# Pairing a minibinder with a thioesterase strand

An exposed β-strand poses a particular chemical problem. Its backbone polar groups are already satisfied by water, so a binder has to replace those hydrogen bonds while accommodating the side chains around them. On this target, a thioesterase domain-containing protein, the neighboring loops and helix add a mixture of aromatic and charged groups. All structures and outcomes here come from computation, not from experiment.

Target sequence: MRVAPYFIEEYVRWSDVDFAGIIFYGSYVRFFEIAETELFRACGLAYAQVFDRYDVFLPRKAVHSEFYSPARLDDRLRVATYVGRIGTTSLTLNFDVFRGTGQALTAAGWMVLVCVDRKQLRPRPLPAALIEALAPHTLSLEAARAQLGAALPAP

Starting 63-residue minibinder: SDRDRLSLTVEWVSDGRTRRAEVRFTRDGNVLRASQDFPGFSTRDVRAALHIAEPKALAALSR

The two are predicted to dock like this:
């Protein structure tokens, strides 16, 4: 089975930047949410279908961001998203962000989603069919970064 | 060192409710890292918390 990160492209918008046209760090969280949504849609897991089909919600428990270099108004961002760790009741989505056609990471991050029962909002096991649907985009950070040719900033 | 780590609790009002978040920062050379825990479905609050915390963190971590 071939596995790979799922890509979206977004432009840095006026609402994403300060007066000098430099991206706010919080703006990357908007890109992460879009990328998560589009990954799930590409897997046949649009949120309404997931909620209705499995009687669950997938609230976010944690978000982590790393900021390497600034992006500016109108930059084209390529966001690669992949599923890393899968626990019993949680999964982690990883995000690698590139500017333009380059291979240097401008930002990266991850989100932890927790599977909860829709009615009681208590953690429950991830449905096996959901895990299977995500499999084409499930790979380790190391494998994903190698496929992407991602360049990390020097210390 | 403690100068490379900072935890900030920030508050703001959204949809008529007071929101509170802890944003934990570390700096490693030119790399800034930020982490937040929250129960929720939307990233709007995560964005708001980072927007408030970021300038405070940059000022504090530089000292």
């Amino acid at each position: 089975m071939r596995v790979a990160p799922y890509f979206i492209e977004e432009y840095v918008r006026w609402s994403d930047v300060d007066f000098a046209g430099i991206i706010f760090y919080g703006s990357y969280v908007r890109f992460f949410e879009i990328a998560e949504t589009e990954l799930f849609r590409a897997c046949g897991l649009a949120y309404a279908q997931v909620f209705d089909r499995y009687d669950v919600f997938l609230p976010r428990k944690a978000v982590h961001s790393e900021f390497y270099s600034p992006a500016r108004l109108d930059d084209r961002l390529r966001v690669a998203t992949y599923v890393g760790r899968i626990g019993t009741t949680s999964l982690t989505l990883n995000f690698d962000v590139f500017r333009g056609t380059g291979q240097a990471l401008t930002a990266a991050g991850w989100m932890v989603l927790v599977c909860v029962d829709r009615k009681q909002l208590r953690p429950r096991p991830l449905p096996a069919a959901l895990i299977e649907a995500l499999a084409p985009h499930t790979l380790s950070l190391e494998a994903a970064r190698a496929q992407l040719g991602a360049a990390l900033p020097a210390p | 060192s403690d100068r490379d780590r900072l935890s900030l609790t920030v508050e703001w009002v959204s949809d008529g409710r007071t929101r509170r978040a802890e944003v934990r920062f570390t700096r490693d050379g030119n790399v800034l890292r930020a982490s937040q825990d929250f129960p929720g479905f939307s990233t709007r609050d995560v964005r708001a918390a980072l927007h408030i915390a970021e300038p405070k963190a940059l000022a504090a971590l530089s000292r």

Initially, the binder's third strand (Val31 to Gln36) runs along the target's Val63 to Tyr68. The following binder loop passes the target's Pro59 to Lys61, and the binder's helix faces the target's Phe24 to Glu33. Each variant is compared with the parent sequence, the best design up to that point.

## Variant 1: F38P

Carrying F38P, the binder is predicted to interact with the target more weakly than the parent sequence does. In the binder loop, Phe38 rests against the target's Arg60 and Val63 and shares a backbone hydrogen bond with Lys61. Proline only grazes Lys61. It lacks both the aromatic ring and a backbone NH, and either loss could explain the result.

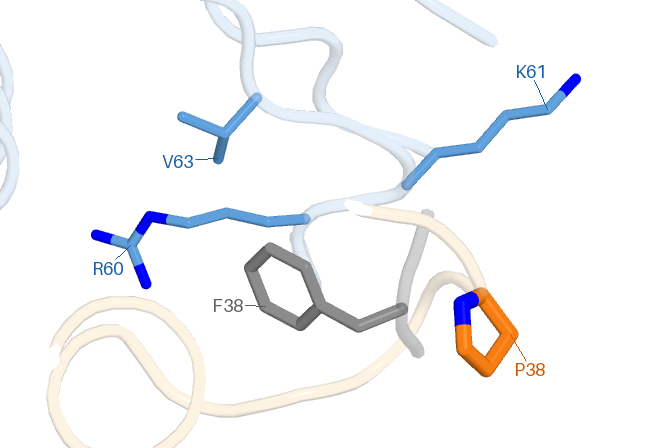
F38P near the target's Arg60, Lys61 and Val63, with the old side chain gray, the new one orange and target residues blue. Dashes in these pictures mark polar contacts in a single prediction; the description keeps to bonds found in a majority of the models.

## Variant 2: L50H

With L50H, the modelled complex stays about as stable as before. Leu50, on the binder helix, touches the target's Gly26, while histidine also reaches Tyr25 and Phe67. The cost of burying a more polar ring may cancel the added contact, and Leu50 stays.

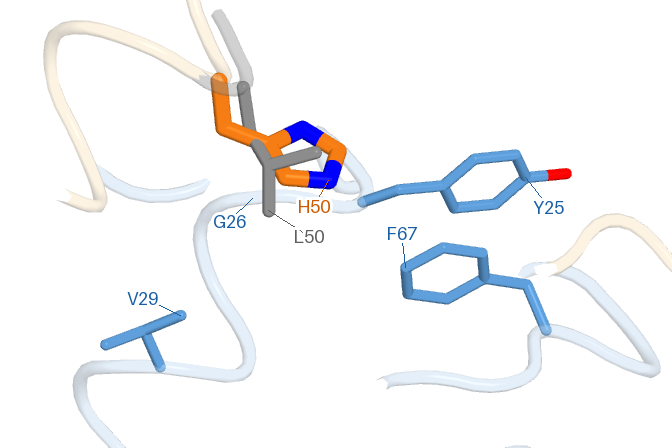
L50H with the target's Tyr25, Gly26, Val29 and Phe67.

## Variant 3: Q36P

As long as Q36P is included, the binder is expected to fall far short of the parent sequence. Gln36 pairs its backbone with the target's Val63, whereas the variant has no reliable bound model. Proline cannot donate a hydrogen bond and fits strands poorly, so it probably disrupts the pairing.

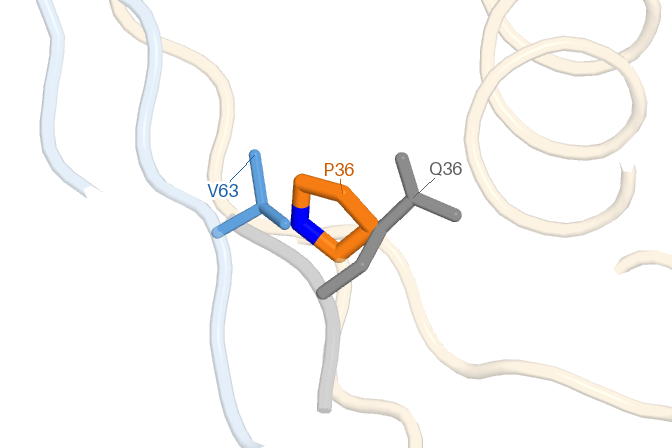
Q36P beside the target's Val63.

## Variant 4: G40M

The complex bearing G40M is predicted to be about as tight as with the parent sequence. The binder loop gives up Gly40's backbone hydrogen bond to the target's Arg60, and methionine settles against Pro59 and Val116. This looks like an even trade, and glycine is retained.

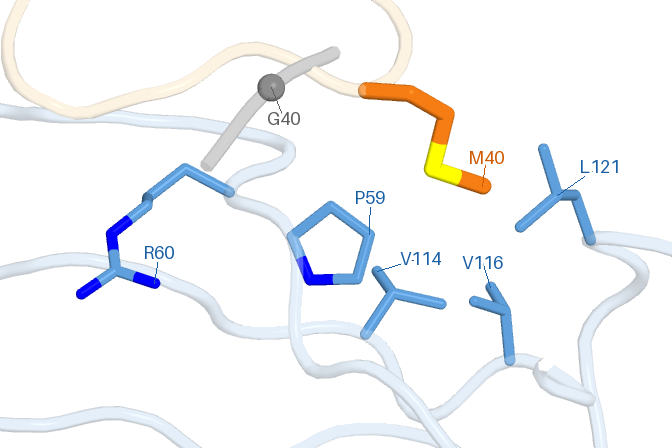
G40M with the target's Pro59, Arg60, Val114, Val116 and Leu121.

## Variant 5: E54R

As far as predicted binding goes, E54R is strongly detrimental. Glu54, on the binder helix, lies against the target's Tyr25 and hydrogen-bonds to its backbone. With arginine, no convincing arrangement emerges. Replacing a hydrogen-bond acceptor with a longer, positive donor plausibly removes that anchor.

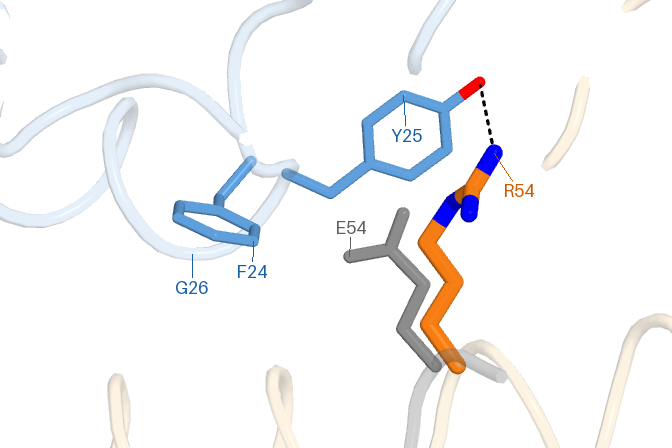
E54R beside the target's Phe24, Tyr25 and Gly26.

## Variant 6: P39L

For the binder carrying P39L, the computed association is strongly favored over the parent sequence. Pro39 in the binder loop hardly reaches the target's Arg60, but leucine packs against Pro59. The nonpolar contact probably helps, as may releasing the backbone from proline's ring. P39L enters the parent sequence.

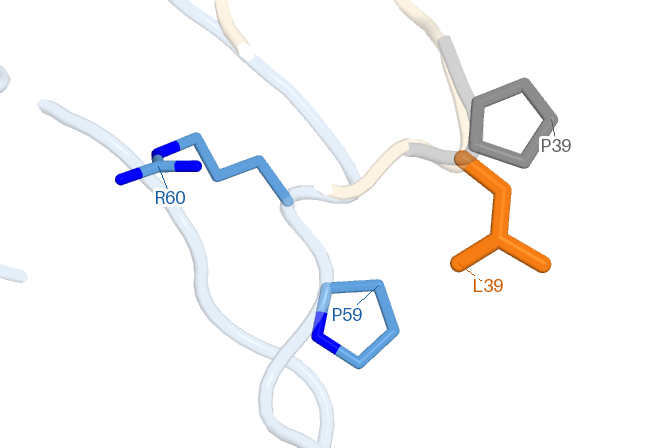
P39L with the target's Pro59 and Arg60.

## Variant 7: E54R

Carrying E54R alongside Leu39, the binder forms a weaker predicted interaction than the parent sequence. Arginine still touches the target's Tyr25 but loses the hydrogen bond to its backbone, again suggesting a need for an acceptor. The binder's Thr43 and Val46 also lose packing against the target's Arg60 and Val29, respectively.

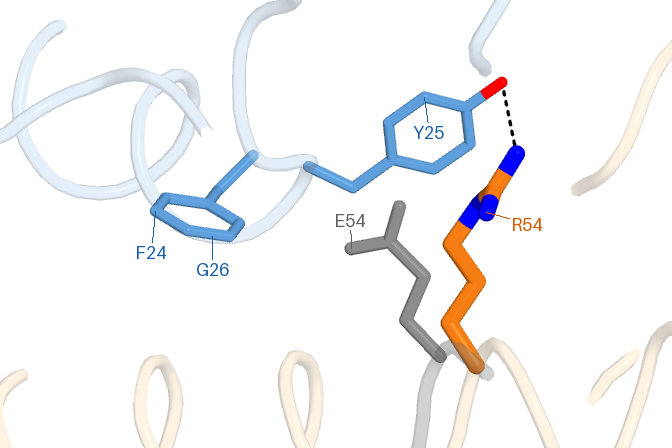
E54R near the target's Phe24, Tyr25 and Gly26.

## Variant 8: L32I

Owing to L32I, the modelled complex strengthens. Both side chains on this binder strand contact the target's Tyr25 and Phe67, and the backbone bond to Phe67 persists, so local contacts do not explain the gain. Isoleucine's β-branched shape may favor the strand conformation. Elsewhere, the binder's Thr43 gains a backbone hydrogen bond to the target's Glu33, and the binder's Arg47 moves clear of the like-charged target Arg30. L32I is carried forward.

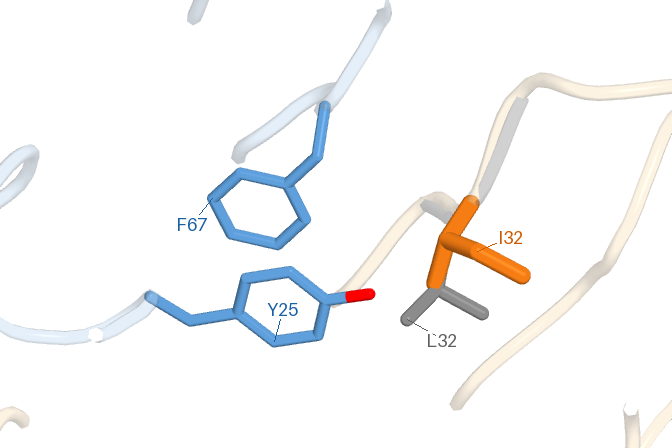
L32I against the target's Tyr25 and Phe67.

## Variant 9: F38P

With F38P included, the binder is expected to underperform the updated parent sequence by a wide margin. Phe38 now contacts the target from Arg60 through Val63 and retains its backbone bond to Lys61. The proline variant cannot be placed with confidence, consistent with the loss of a central anchor.

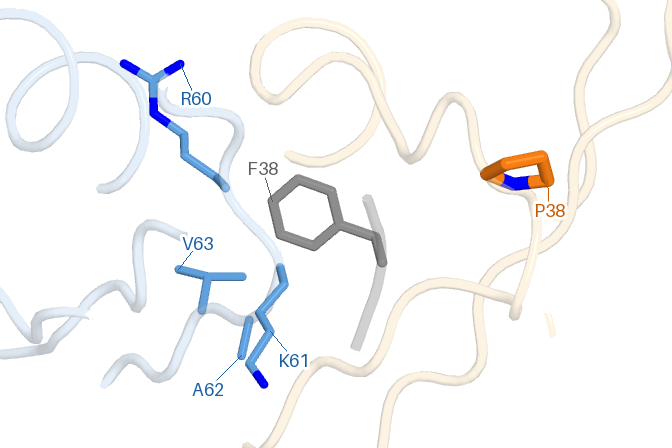
F38P, laid onto the earlier design's pose, with the target's Arg60, Lys61, Ala62 and Val63.

## Variant 10: Q36M

The complex bearing Q36M is likely looser than with the parent sequence, according to the prediction. Methionine preserves the strand's backbone bond to the target's Val63 and adds packing there. However, the binder's Phe41 leaves the target's Phe57 and Pro59, and the binder's Arg47 approaches the target's Arg30 again while gaining a salt bridge to Asp16. These mixed shifts identify no clear cause, and Gln36 stays.

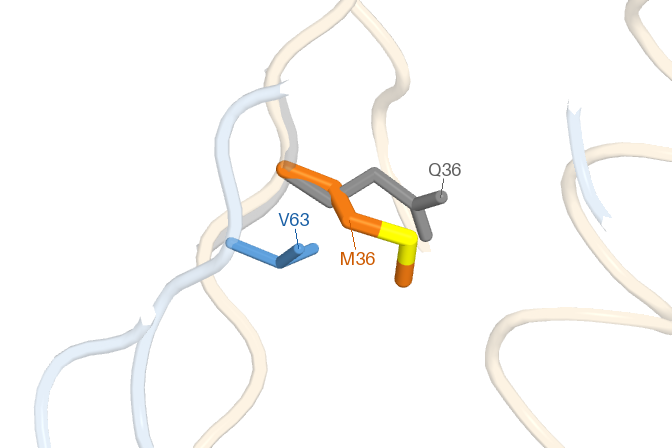
Q36M beside the target's Val63.

## Variant 11: R33Y

For predicted binding, R33Y is highly detrimental. The binder's Arg33 lies across the target's His64 and Glu66, forming a salt bridge with the latter. Tyrosine yields no dependable bound structure, perhaps because a neutral ring cannot replace the charge pairing.

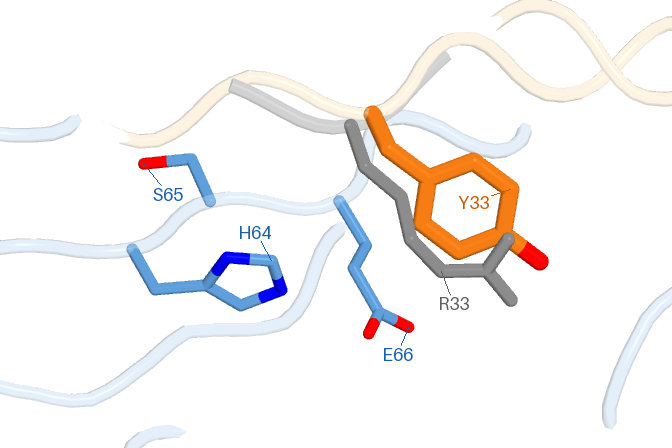
R33Y opposite the target's His64, Ser65 and Glu66.

## Variant 12: G40W

For the binder carrying G40W, the computed association is disfavored relative to the parent sequence. Tryptophan trades glycine's backbone bond to the target's Arg60 for contacts with Pro59, Val116 and Leu121. Meanwhile, the binder's Phe38 loses its packing on the target's Arg60 and Val63. Methionine was tolerated in an earlier background, so the bulkier, rigid ring may be displacing the loop.

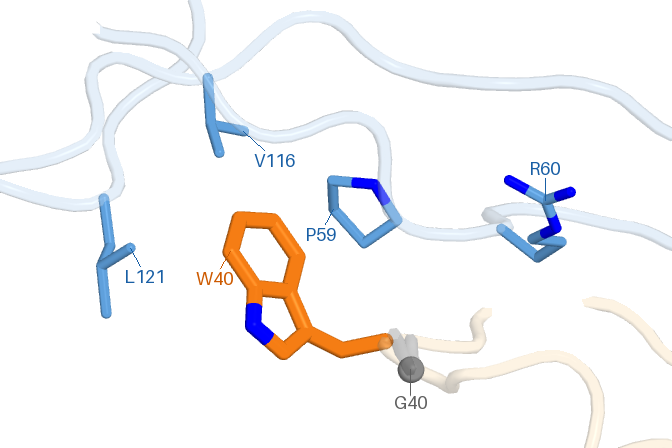
G40W with the target's Pro59, Arg60, Val116 and Leu121.

## Variant 13: V31T/R33D/F41L

Carrying V31T/R33D/F41L, the binder has a far weaker predicted interaction than the parent sequence. Previously, Val31 touched the target's Tyr68, Arg33 paired with Glu66, and Phe41 met Phe57 and Pro59. The binder now sits differently, and none of the replacements holds a steady contact. Aspartate could be repelled by the target's Glu66, but the three effects cannot be separated.

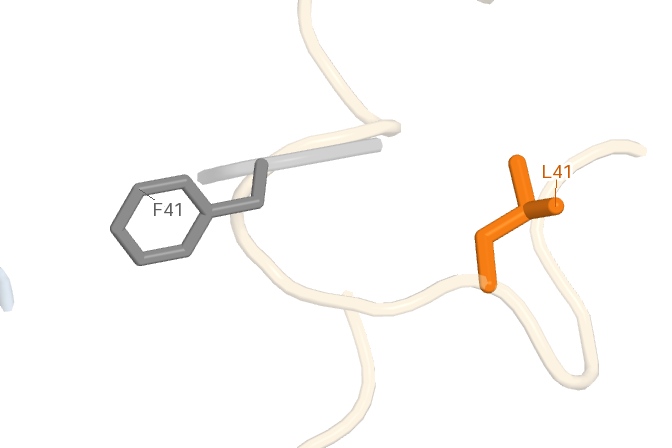
F41L, with the old binder laid onto the new pose and no target residue close enough to be drawn.

## Variant 14: I32S

Owing to I32S, the modelled complex weakens greatly. Serine keeps the backbone bond to the target's Phe67 and both touches and hydrogen-bonds to Tyr25, but loses the packing on Phe67. The binder's Phe38 also sheds contacts. A small hydroxyl side chain seems a poor substitute for leucine or isoleucine against these aromatic rings.

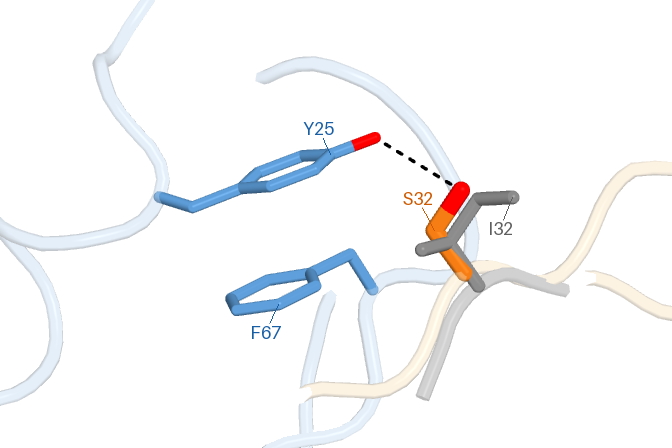
I32S with the target's Tyr25 and Phe67.

## Variant 15: S1H/H51N/E54Q

As long as S1H/H51N/E54Q is included, the binder is expected to outbind the parent sequence. Position 1 has no persistent target contact before or after. On the binder helix, Asn51 keeps histidine's contact with the target's Phe24 and adds a hydrogen bond to the Gly26 backbone. Gln54 preserves glutamate's interactions with the target's Tyr25, without the charge.

The binder loop also adjusts: Leu39 forms backbone bonds with the target's Arg60 and Lys61, while Gly40 loses its bond and Phe41 its packing. The amides plausibly suit the target's backbone, although no single mutation can be credited. All three join the parent sequence.

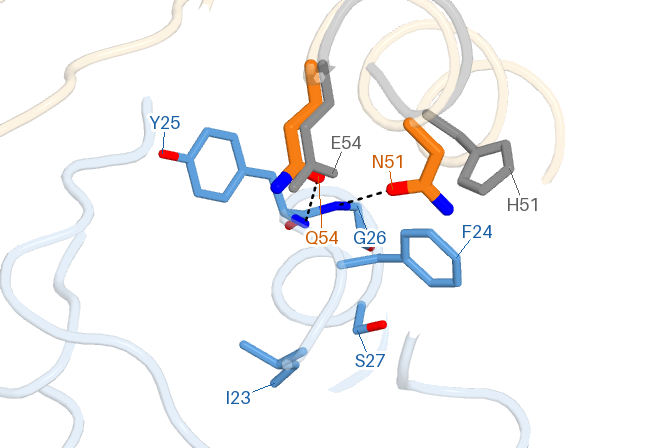
H51N and E54Q beside the target's Ile23, Phe24, Tyr25, Gly26 and Ser27.

## Variant 16: I32S/R33Q/Q54M

The complex bearing I32S/R33Q/Q54M is predicted to be far looser than with the parent sequence. No trustworthy bound model results. The mutations remove nonpolar bulk facing the target's Phe67, the charge facing Glu66 and the amide bonded to Tyr25. I32S was damaging alone, so the contributions of the other two remain uncertain.

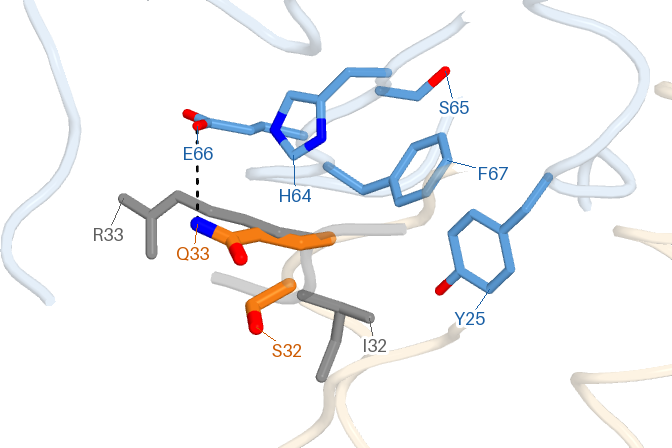
I32S and R33Q with the target's Tyr25, His64, Ser65, Glu66 and Phe67.

## Variant 17: F38P

In terms of computed binding, F38P is severely detrimental here. In this parent sequence, Phe38 reaches the target's Val29 and Met111 as well as Arg60 through Val63. Proline again leaves the binder without a credible placement, probably because it can reproduce neither that packing nor the backbone bond to the target's Lys61.

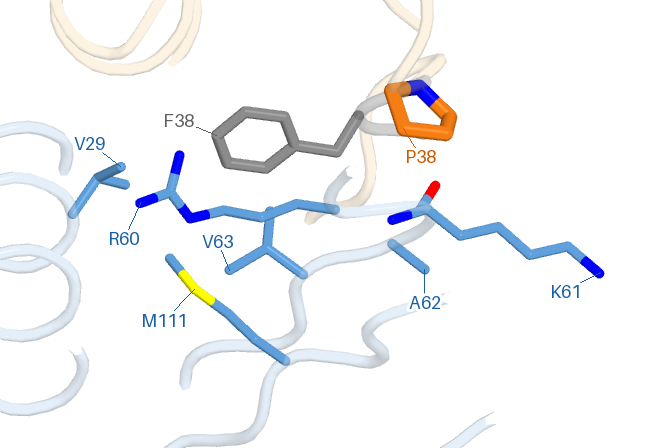
F38P, laid onto the earlier design's pose, with the target's Val29, Arg60 to Val63 and Met111.

## Variant 18: N51P

For the binder carrying N51P, the predicted association is strongly disfavored relative to the parent sequence. Asparagine's contacts with the target's Phe24 and Gly26 disappear, and proline makes no lasting replacement. The binder's Leu39 also loses its backbone bonds to the target's Arg60 and Lys61. Proline may distort the helix and shift the wider interface.

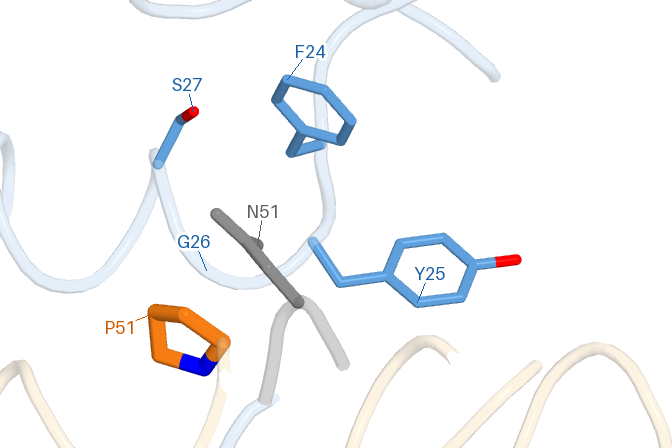
N51P near the target's Phe24, Tyr25, Gly26 and Ser27.

## What this target wants from a binder

The best design is variant 15, which combines S1H/L32I/P39L/H51N/E54Q. It has a confidently modelled interface and is predicted to bind far better than the starting design.

Final sequence: HDRDRLSLTVEWVSDGRTRRAEVRFTRDGNVIRASQDFLGFSTRDVRAALNIAQPKALAALSR

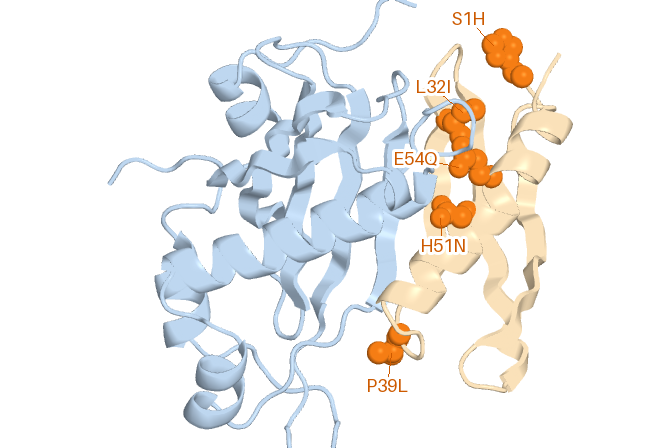
The final complex, with the target pale blue, the binder pale orange and side chains that differ from the start shown as orange spheres.

The predictions favor continuous backbone pairing, from binder positions 32, 34, 36, 38 and 39 to the target's Phe67, Ser65, Val63, Lys61 and Arg60. Along that path, they favor isoleucine at 32 against the target's Tyr25 and Phe67, a positive side chain at 33 opposite Glu66, phenylalanine at 38 by Val63, and leucine at 39 on Pro59. On the binder helix, they favor polar groups that can hydrogen-bond to the target's Gly26 and Tyr25 backbone. Asn51 and Gln54 do this, though they were introduced only together.

The modelled results argue against proline at binder positions 36, 38, 39 and 51, serine at 32, tyrosine at 33 and arginine at 54. Extra contact alone is not enough: His50 and Met40 bring no predicted gain, and Met36 and Trp40 lower predicted binding while neighboring residues lose contacts.